Researcher: The target is a site-specific integrase from Aliarcobacter butzleri: MKKKKFTKIRENITEVEYQKLLIYLNGKEDLTTNTKNNLRKTFILLFFTGMRVNEVKQLKIKDINIIFEKEELIIVTHKTRKERKLFFSKEAIKQIKKHFVFDDNSKDEDFIITTKGNPLKTPNSSTFIAKVNSFIQEVLGHRYSSHSFRAE

The starting binder is this nanobody, numbered sequentially along its chain: QVQLVETGGGLVQAGGSLRLSCVASGGTSNIFIMGWFRQAPGKERDFVAGILVVFGSTYYQDSVKGRFTISRDNAKNTVYLQMNSLKPEDTAVYYCKAEPVPSGGGGEVYDVWGRGTLVTVSS

Modeller: All structures and binding outcomes here are computed predictions, and none is an experimental measurement.

Researcher: Does K97S, in the binder's CDR3, leave predicted binding unchanged?

Modeller: No, predicted binding drops sharply, so the starting design remains our baseline. Binder Lys97 hydrogen-bonds to the backbone of target Asn26, despite lying near the like charge of target Lys36. With serine, the binder cannot be placed reliably. The lysine's reach may matter more than the repulsion it brings.

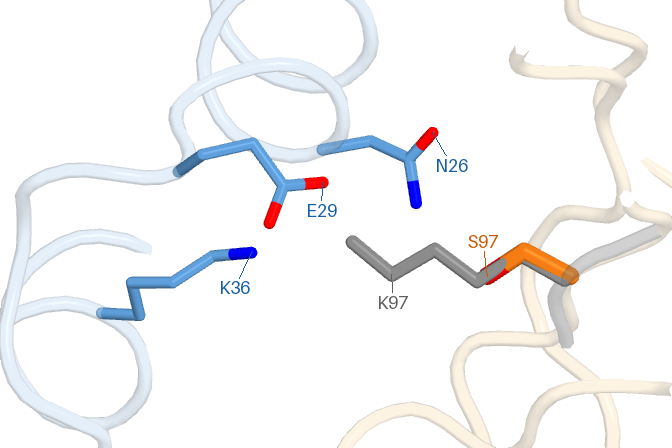
K97S laid onto the earlier pose, with the old side chain gray, the new one orange, and target Asn26, Glu29 and Lys36 blue. Each close-up shows one of several predicted models, with close polar atoms joined by dashes; some don't hold up in repeat predictions, and the text doesn't count them.

Researcher: Does V54G, in CDR2, strengthen or weaken the complex?

Modeller: It is predicted to do neither, and the baseline stays. Binder Val54 rests against target Lys98, whereas glycine makes no consistent contact. The salt bridge from binder Glu99 to target Lys36 also disappears, which suggests that neither interaction is essential.

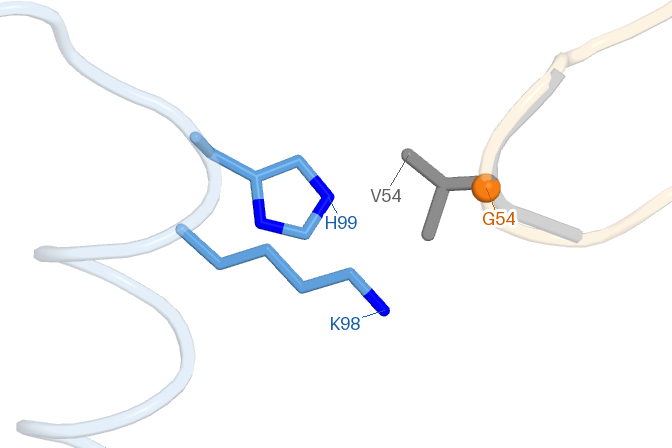
V54G beside target Lys98 and His99.

Researcher: Summarise what G104A, in CDR3, does to binding.

Modeller: Predicted binding is essentially unaltered, so glycine stays. Alanine keeps the backbone hydrogen bond with target Val101 and adds contact with target Phe100 and Phe102, while binder Glu99 loses its salt bridge to target Lys36. A methyl group may bury too little of these rings to make a difference.

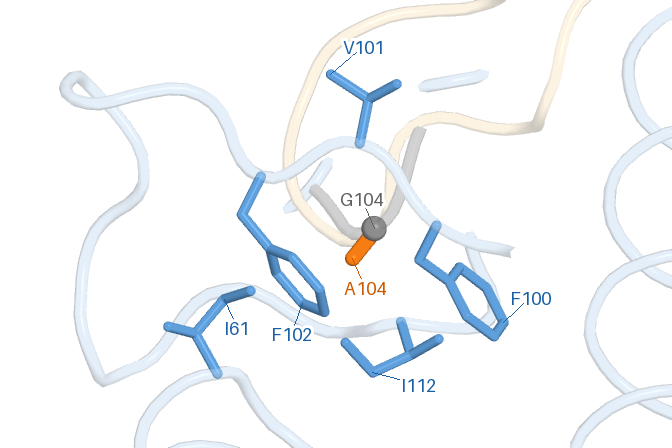
G104A among target Ile61, Phe100, Val101, Phe102 and Ile112.

Researcher: Does G104N, at the same position, retain less affinity than the baseline?

Modeller: Yes, its predicted affinity is lower, and it is dropped. Asparagine touches target Ile61, Phe102 and Ile112, and its backbone hydrogen-bonds with target Val101, Asp103 and Ser106. Binder Glu108 loses contact with target Thr33. A polar amide among hydrophobic side chains probably pays more for shedding water than the added contacts return.

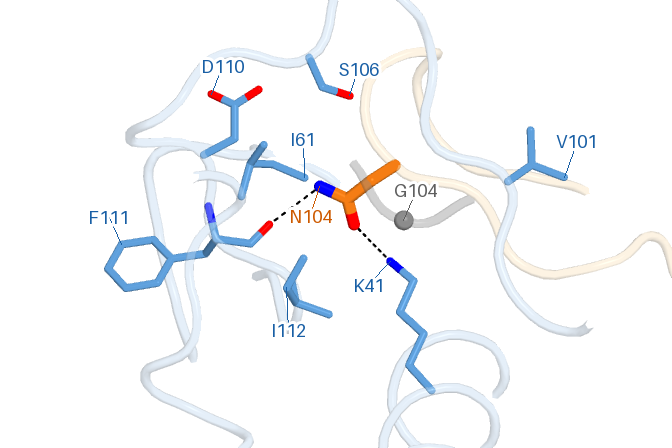
G104N with nearby target residues including Ile61, Val101, Ser106 and Ile112.

Researcher: Does S57D, in CDR2, leave binding unchanged?

Modeller: No, modelled binding goes down, so serine stays. Both residues hydrogen-bond to target Gln19, and aspartate also packs against it. However, binder Phe55, Tyr59 and Val101 lose their respective contacts with target Tyr18, Lys20 and His99. Accommodating the charged group may disturb the surrounding fit.

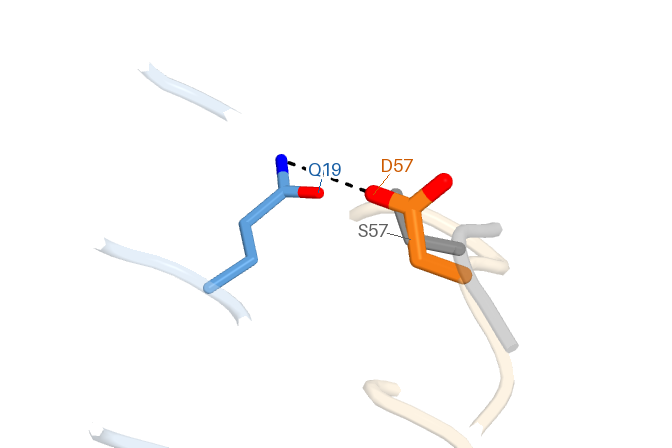
S57D next to target Gln19.

Researcher: Does E108L, in CDR3, strengthen or weaken the complex?

Modeller: It strengthens the predicted complex and enters the baseline. Binder Glu108 lies against target Thr33, Asn34 and Gly117, hydrogen-bonding to that glycine's backbone. Leucine keeps only the packing with target Asn34 and Gly117. Binder Phe55 also loses target Tyr18, and binder Glu99 loses its packing against target Asn26 and its bridge to target Lys36. These losses do not explain the gain, though leucine may be cheaper to bury than a carboxylate.

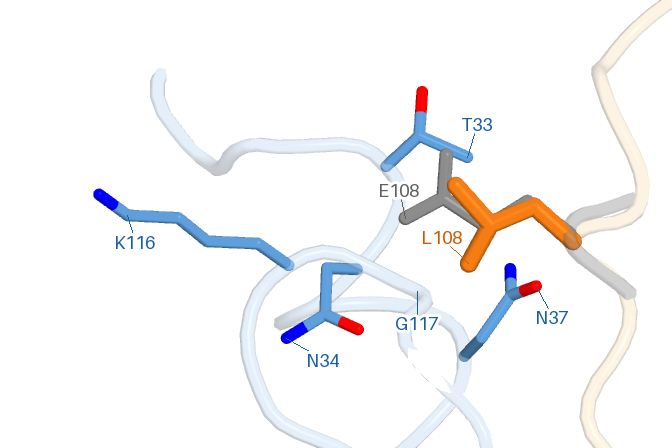
E108L with target Thr33, Asn34, Asn37, Lys116 and Gly117.

Researcher: Summarise the consequence of K97T on this new baseline.

Modeller: Predicted binding is greatly reduced, and lysine stays. The threonine variant has no dependable pose from which to read contacts. Like serine, threonine is uncharged and probably too short to reach the backbone of target Asn26 as binder Lys97 does.

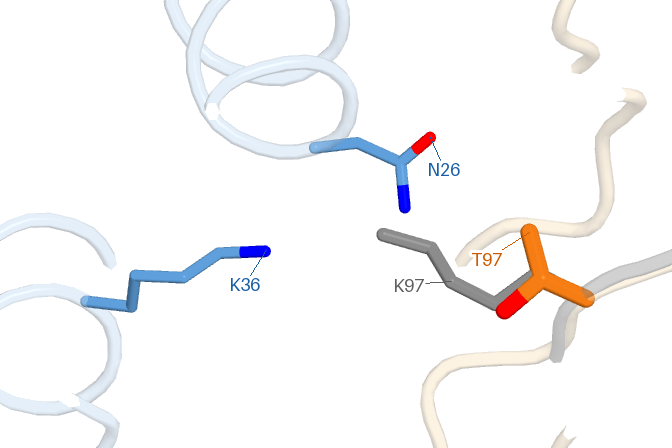
K97T laid onto the earlier pose, near target Asn26 and Lys36.

Researcher: Does P102K, in CDR3, retain less affinity than the baseline?

Modeller: Yes, far less in the prediction, so proline stays. Binder Pro102 nestles against target Arg40, Lys41, Ile44 and Phe100 and pairs its backbone with target Val101. With lysine, the binder's placement becomes uncertain. A long, positive side chain is plausibly repelled by the target's arginine and lysine here.

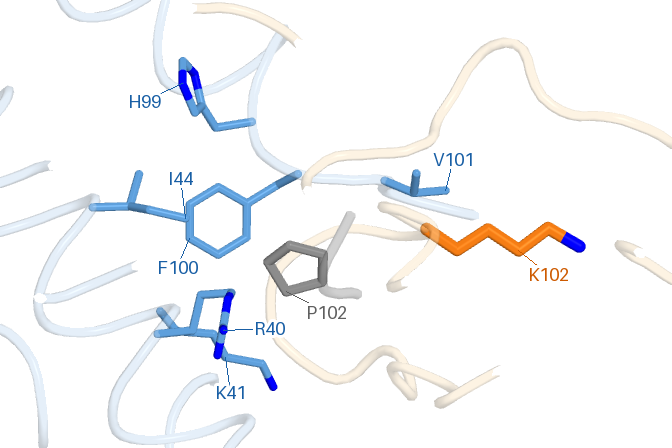
P102K laid onto the earlier pose, with target residues including Arg40, Lys41, Ile44 and Phe100.

Researcher: Does the neighbouring mutation S103E leave binding unchanged?

Modeller: No, computed binding falls steeply, and the baseline stands. Binder Ser103 hydrogen-bonds through its backbone to target Lys41, while the glutamate variant yields no trustworthy arrangement. Glutamate could offer the same backbone, so that contact does not explain the drop. Its negative charge may be unwelcome here.

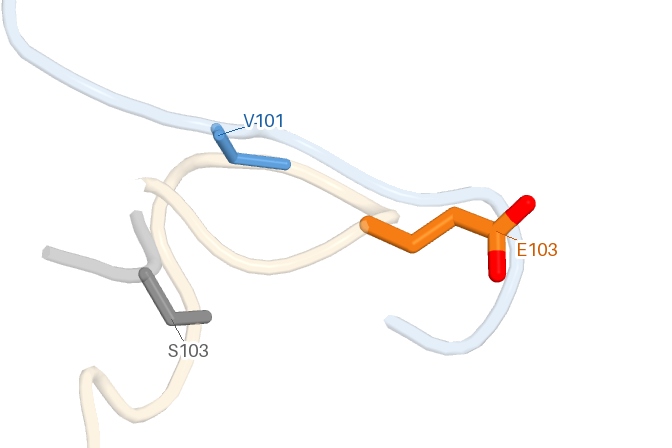
S103E laid onto the earlier pose, beside target Val101.

Researcher: Does G104L strengthen or weaken the complex?

Modeller: It is predicted to strengthen it, and it joins E108L in the baseline. Leucine preserves glycine's backbone bond with target Val101 and fits against target Ile64, Phe100, Phe102 and Ile112, although binder Pro102 loses contact with target Lys41. It appears to fill a hydrophobic pocket for which alanine is too small and asparagine too polar.

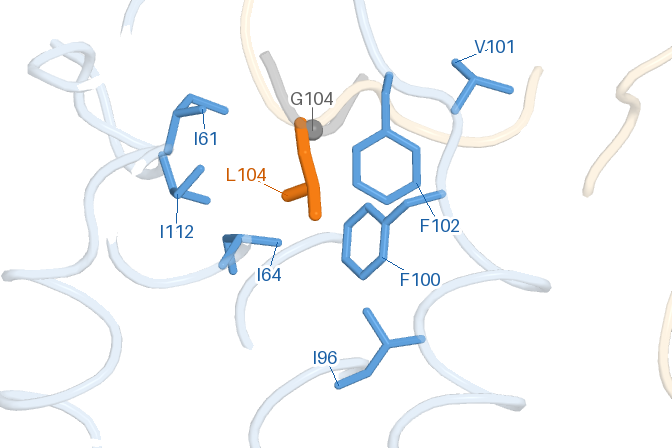
G104L among target residues including Ile64, Phe100, Val101, Phe102 and Ile112.

Researcher: Summarise the effect of F55Y, in CDR2.

Modeller: Predicted binding is enhanced, and the mutation is carried forward. In the baseline, binder Phe55 touches target Glu15, Tyr18 and Gln19. Tyrosine packs against target Tyr18, Gln19 and His99 and hydrogen-bonds to that tyrosine and histidine. Elsewhere, binder Phe47 gains contact with target Ile23, and binder Val101 loses target His99. The likely benefit is a hydroxyl that finds polar partners while the ring stays packed.

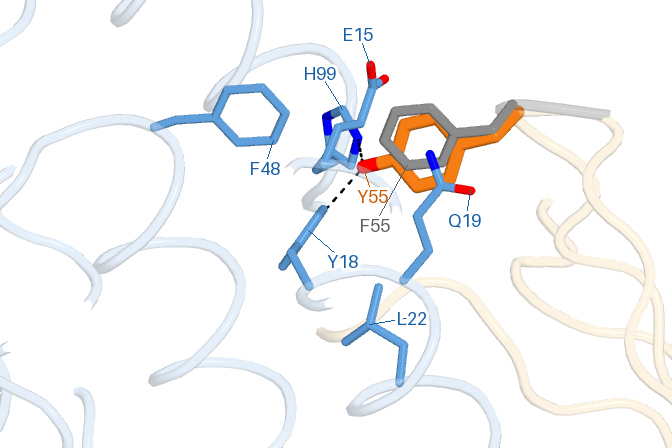
F55Y with target residues including Glu15, Tyr18, Gln19 and His99.

Researcher: Does G50N, also in CDR2, retain less affinity than the baseline?

Modeller: No, its expected affinity is about the same, and glycine stays. Binder Gly50 only grazes target Ile23, whereas asparagine packs against it and hydrogen-bonds to target Asn26. Meanwhile, binder Arg45, Phe47 and Glu99 lose their respective packing with target Glu29, Ile23 and Arg40. The gains and losses may cancel.

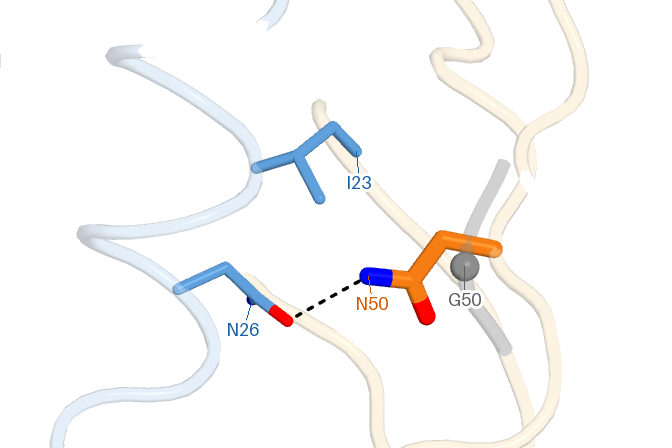
G50N beside target Ile23 and Asn26.

Researcher: Does L104F leave binding unchanged?

Modeller: Yes, predicted binding is about level, so leucine stays. Phenylalanine keeps leucine's hydrophobic contacts and its backbone bonds, which in this baseline involve target Val101 and Asp103. It also reaches target Ile96, while binder Arg45 loses packing with target Glu29. The pocket seems to accept the extra bulk without rewarding it.

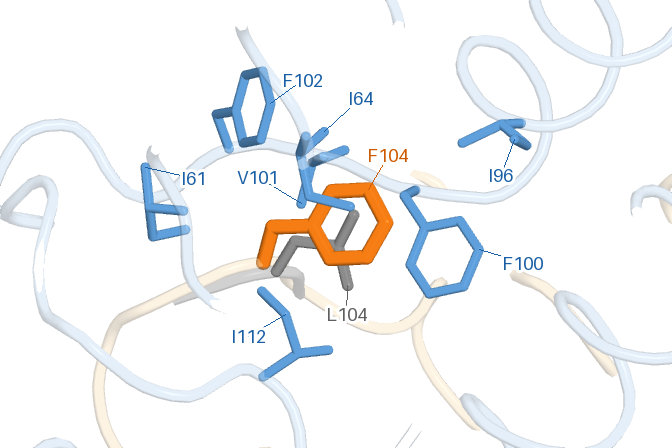
L104F among target residues including Ile64, Ile96, Phe100, Phe102 and Ile112.

Researcher: Does L52N, in CDR2, strengthen or weaken the complex?

Modeller: This step weakens the modelled complex and is discarded. Binder Leu52 covers target Gln19 and Leu22, while asparagine offers only a hydrogen bond to that glutamine. Binder Tyr55 trades its contacts with target Tyr18 for a hydrogen bond to target Gln95. In the binder's framework, Phe47 shifts from target Ile23 to Gly27, and Phe37 picks up target Glu29. Nonpolar packing at position 52 probably helps seat the loop on this target helix.

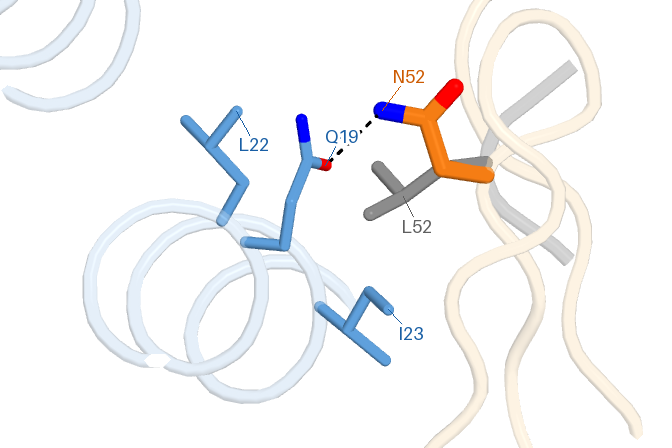
L52N with target Gln19, Leu22 and Ile23.

Researcher: Summarise what D111Y, in CDR3, means for binding.

Modeller: Predicted binding is reduced, so aspartate stays. Binder Asp111 forms a salt bridge with target Lys36. Tyrosine instead leans on that lysine and hydrogen-bonds to it and to target Arg40. Binder Tyr59 gains a hydrogen bond to the backbone of target Lys20, and binder Lys97 a salt bridge to target Glu29. However, binder Phe32, Arg45 and Phe47 lose packing with target Ile44, Glu29 and Ile23, respectively. The new bonds apparently cannot repay the lost charge pair and packing.

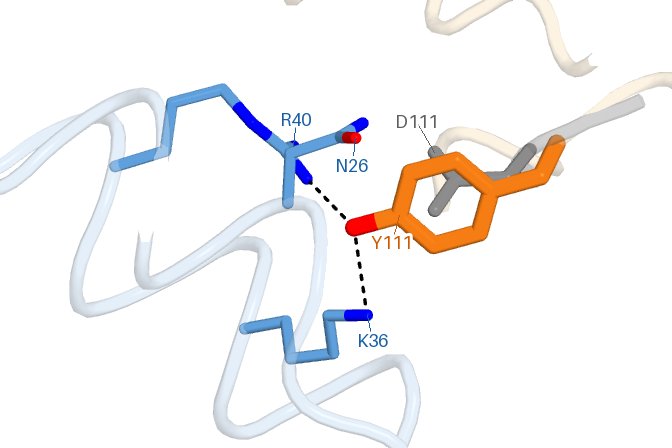
D111Y near target Asn26, Lys36 and Arg40.

Researcher: Does P102V retain less affinity than the baseline?

Modeller: No, computed affinity is similar, and proline stays. Valine keeps proline's backbone bond with target Val101 and contact with target Phe100, exchanging target Ile44 for Asn37 and Arg40. Binder Glu99 trades packing on target Arg40 for packing on Asn26 and a bridge to Lys36. Binder Leu104 gains target Lys41, while binder Phe47 and Tyr59 lose target Ile23 and Gln19, respectively. Compared with P102K, this suggests that being compact and nonpolar matters more than having proline's ring.

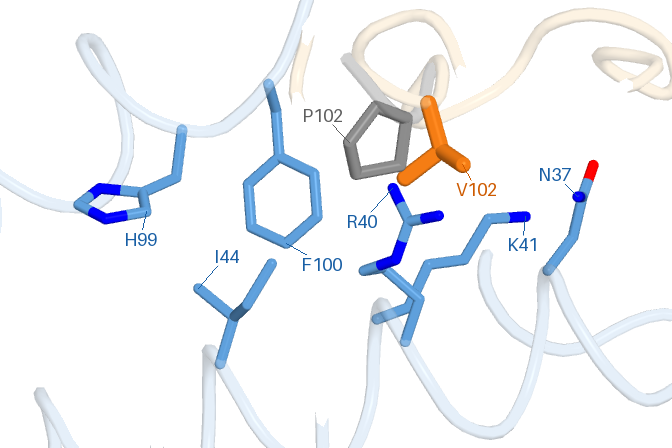
P102V with target residues including Asn37, Arg40, Ile44 and Phe100.

Researcher: Does S103M leave binding unchanged?

Modeller: Yes, predicted binding is much the same, so serine stays. Methionine keeps the backbone bond to target Lys41 and adds contact with target Val101 and Asp103. The backbone of binder Gly106 also bonds to that aspartate, and binder Leu108 touches target Asn37, with no evident benefit. Since a long side chain fits, glutamate's problem is more likely charge, perhaps repulsion from target Asp103.

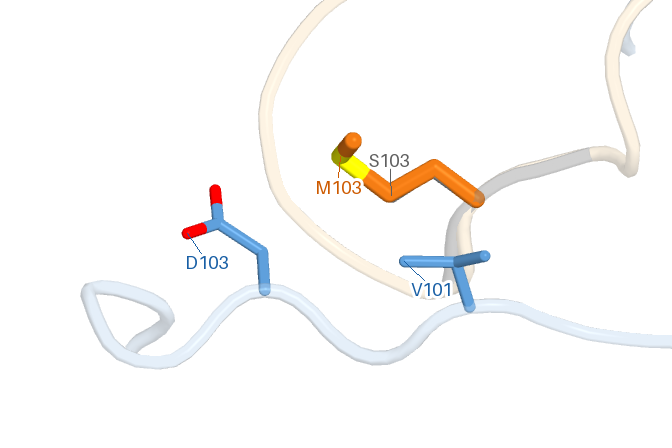
S103M beside target Val101 and Asp103.

Researcher: Which design comes out best overall?

Modeller: The best is F55Y/G104L/E108L, with a confidently modelled interface and far better predicted binding than the start: QVQLVETGGGLVQAGGSLRLSCVASGGTSNIFIMGWFRQAPGKERDFVAGILVVYGSTYYQDSVKGRFTISRDNAKNTVYLQMNSLKPEDTAVYYCKAEPVPSLGGGLVYDVWGRGTLVTVSS

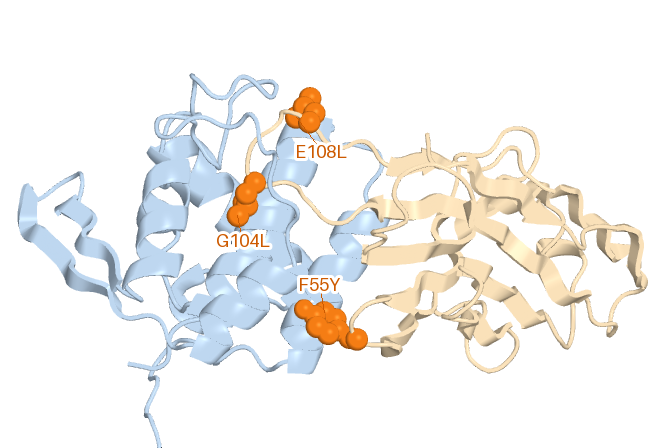
The final complex, with the target pale blue, the binder pale orange and the F55Y/G104L/E108L side chains as orange spheres.

Researcher: What does this target want from a binder?

Modeller: The predictions favor a CDR3 that pairs its backbone with target Val101 and puts a sizeable hydrophobic residue, leucine or phenylalanine, at binder position 104, against target Ile64, Phe100, Phe102 and Ile112. In the same binder loop, they favor leucine over glutamate at 108 and compact proline or valine at 102. They also favor keeping binder Lys97 for the backbone of target Asn26 and binder Asp111 for the charge of target Lys36.

In CDR2, they favor binder Leu52 against target Gln19 and Leu22, binder Ser57 bonded to target Gln19, and binder Tyr55 bonded to target Tyr18 and His99.

On the binder, the largest predicted penalties come from short polar residues at 97, lysine at 102 and glutamate at 103. Asparagine at 52 or 104, aspartate at 57 and tyrosine at 111 are also disfavored. Extra contacts alone often bring no predicted gain, and matching each side chain's polarity to its surroundings appears to matter more.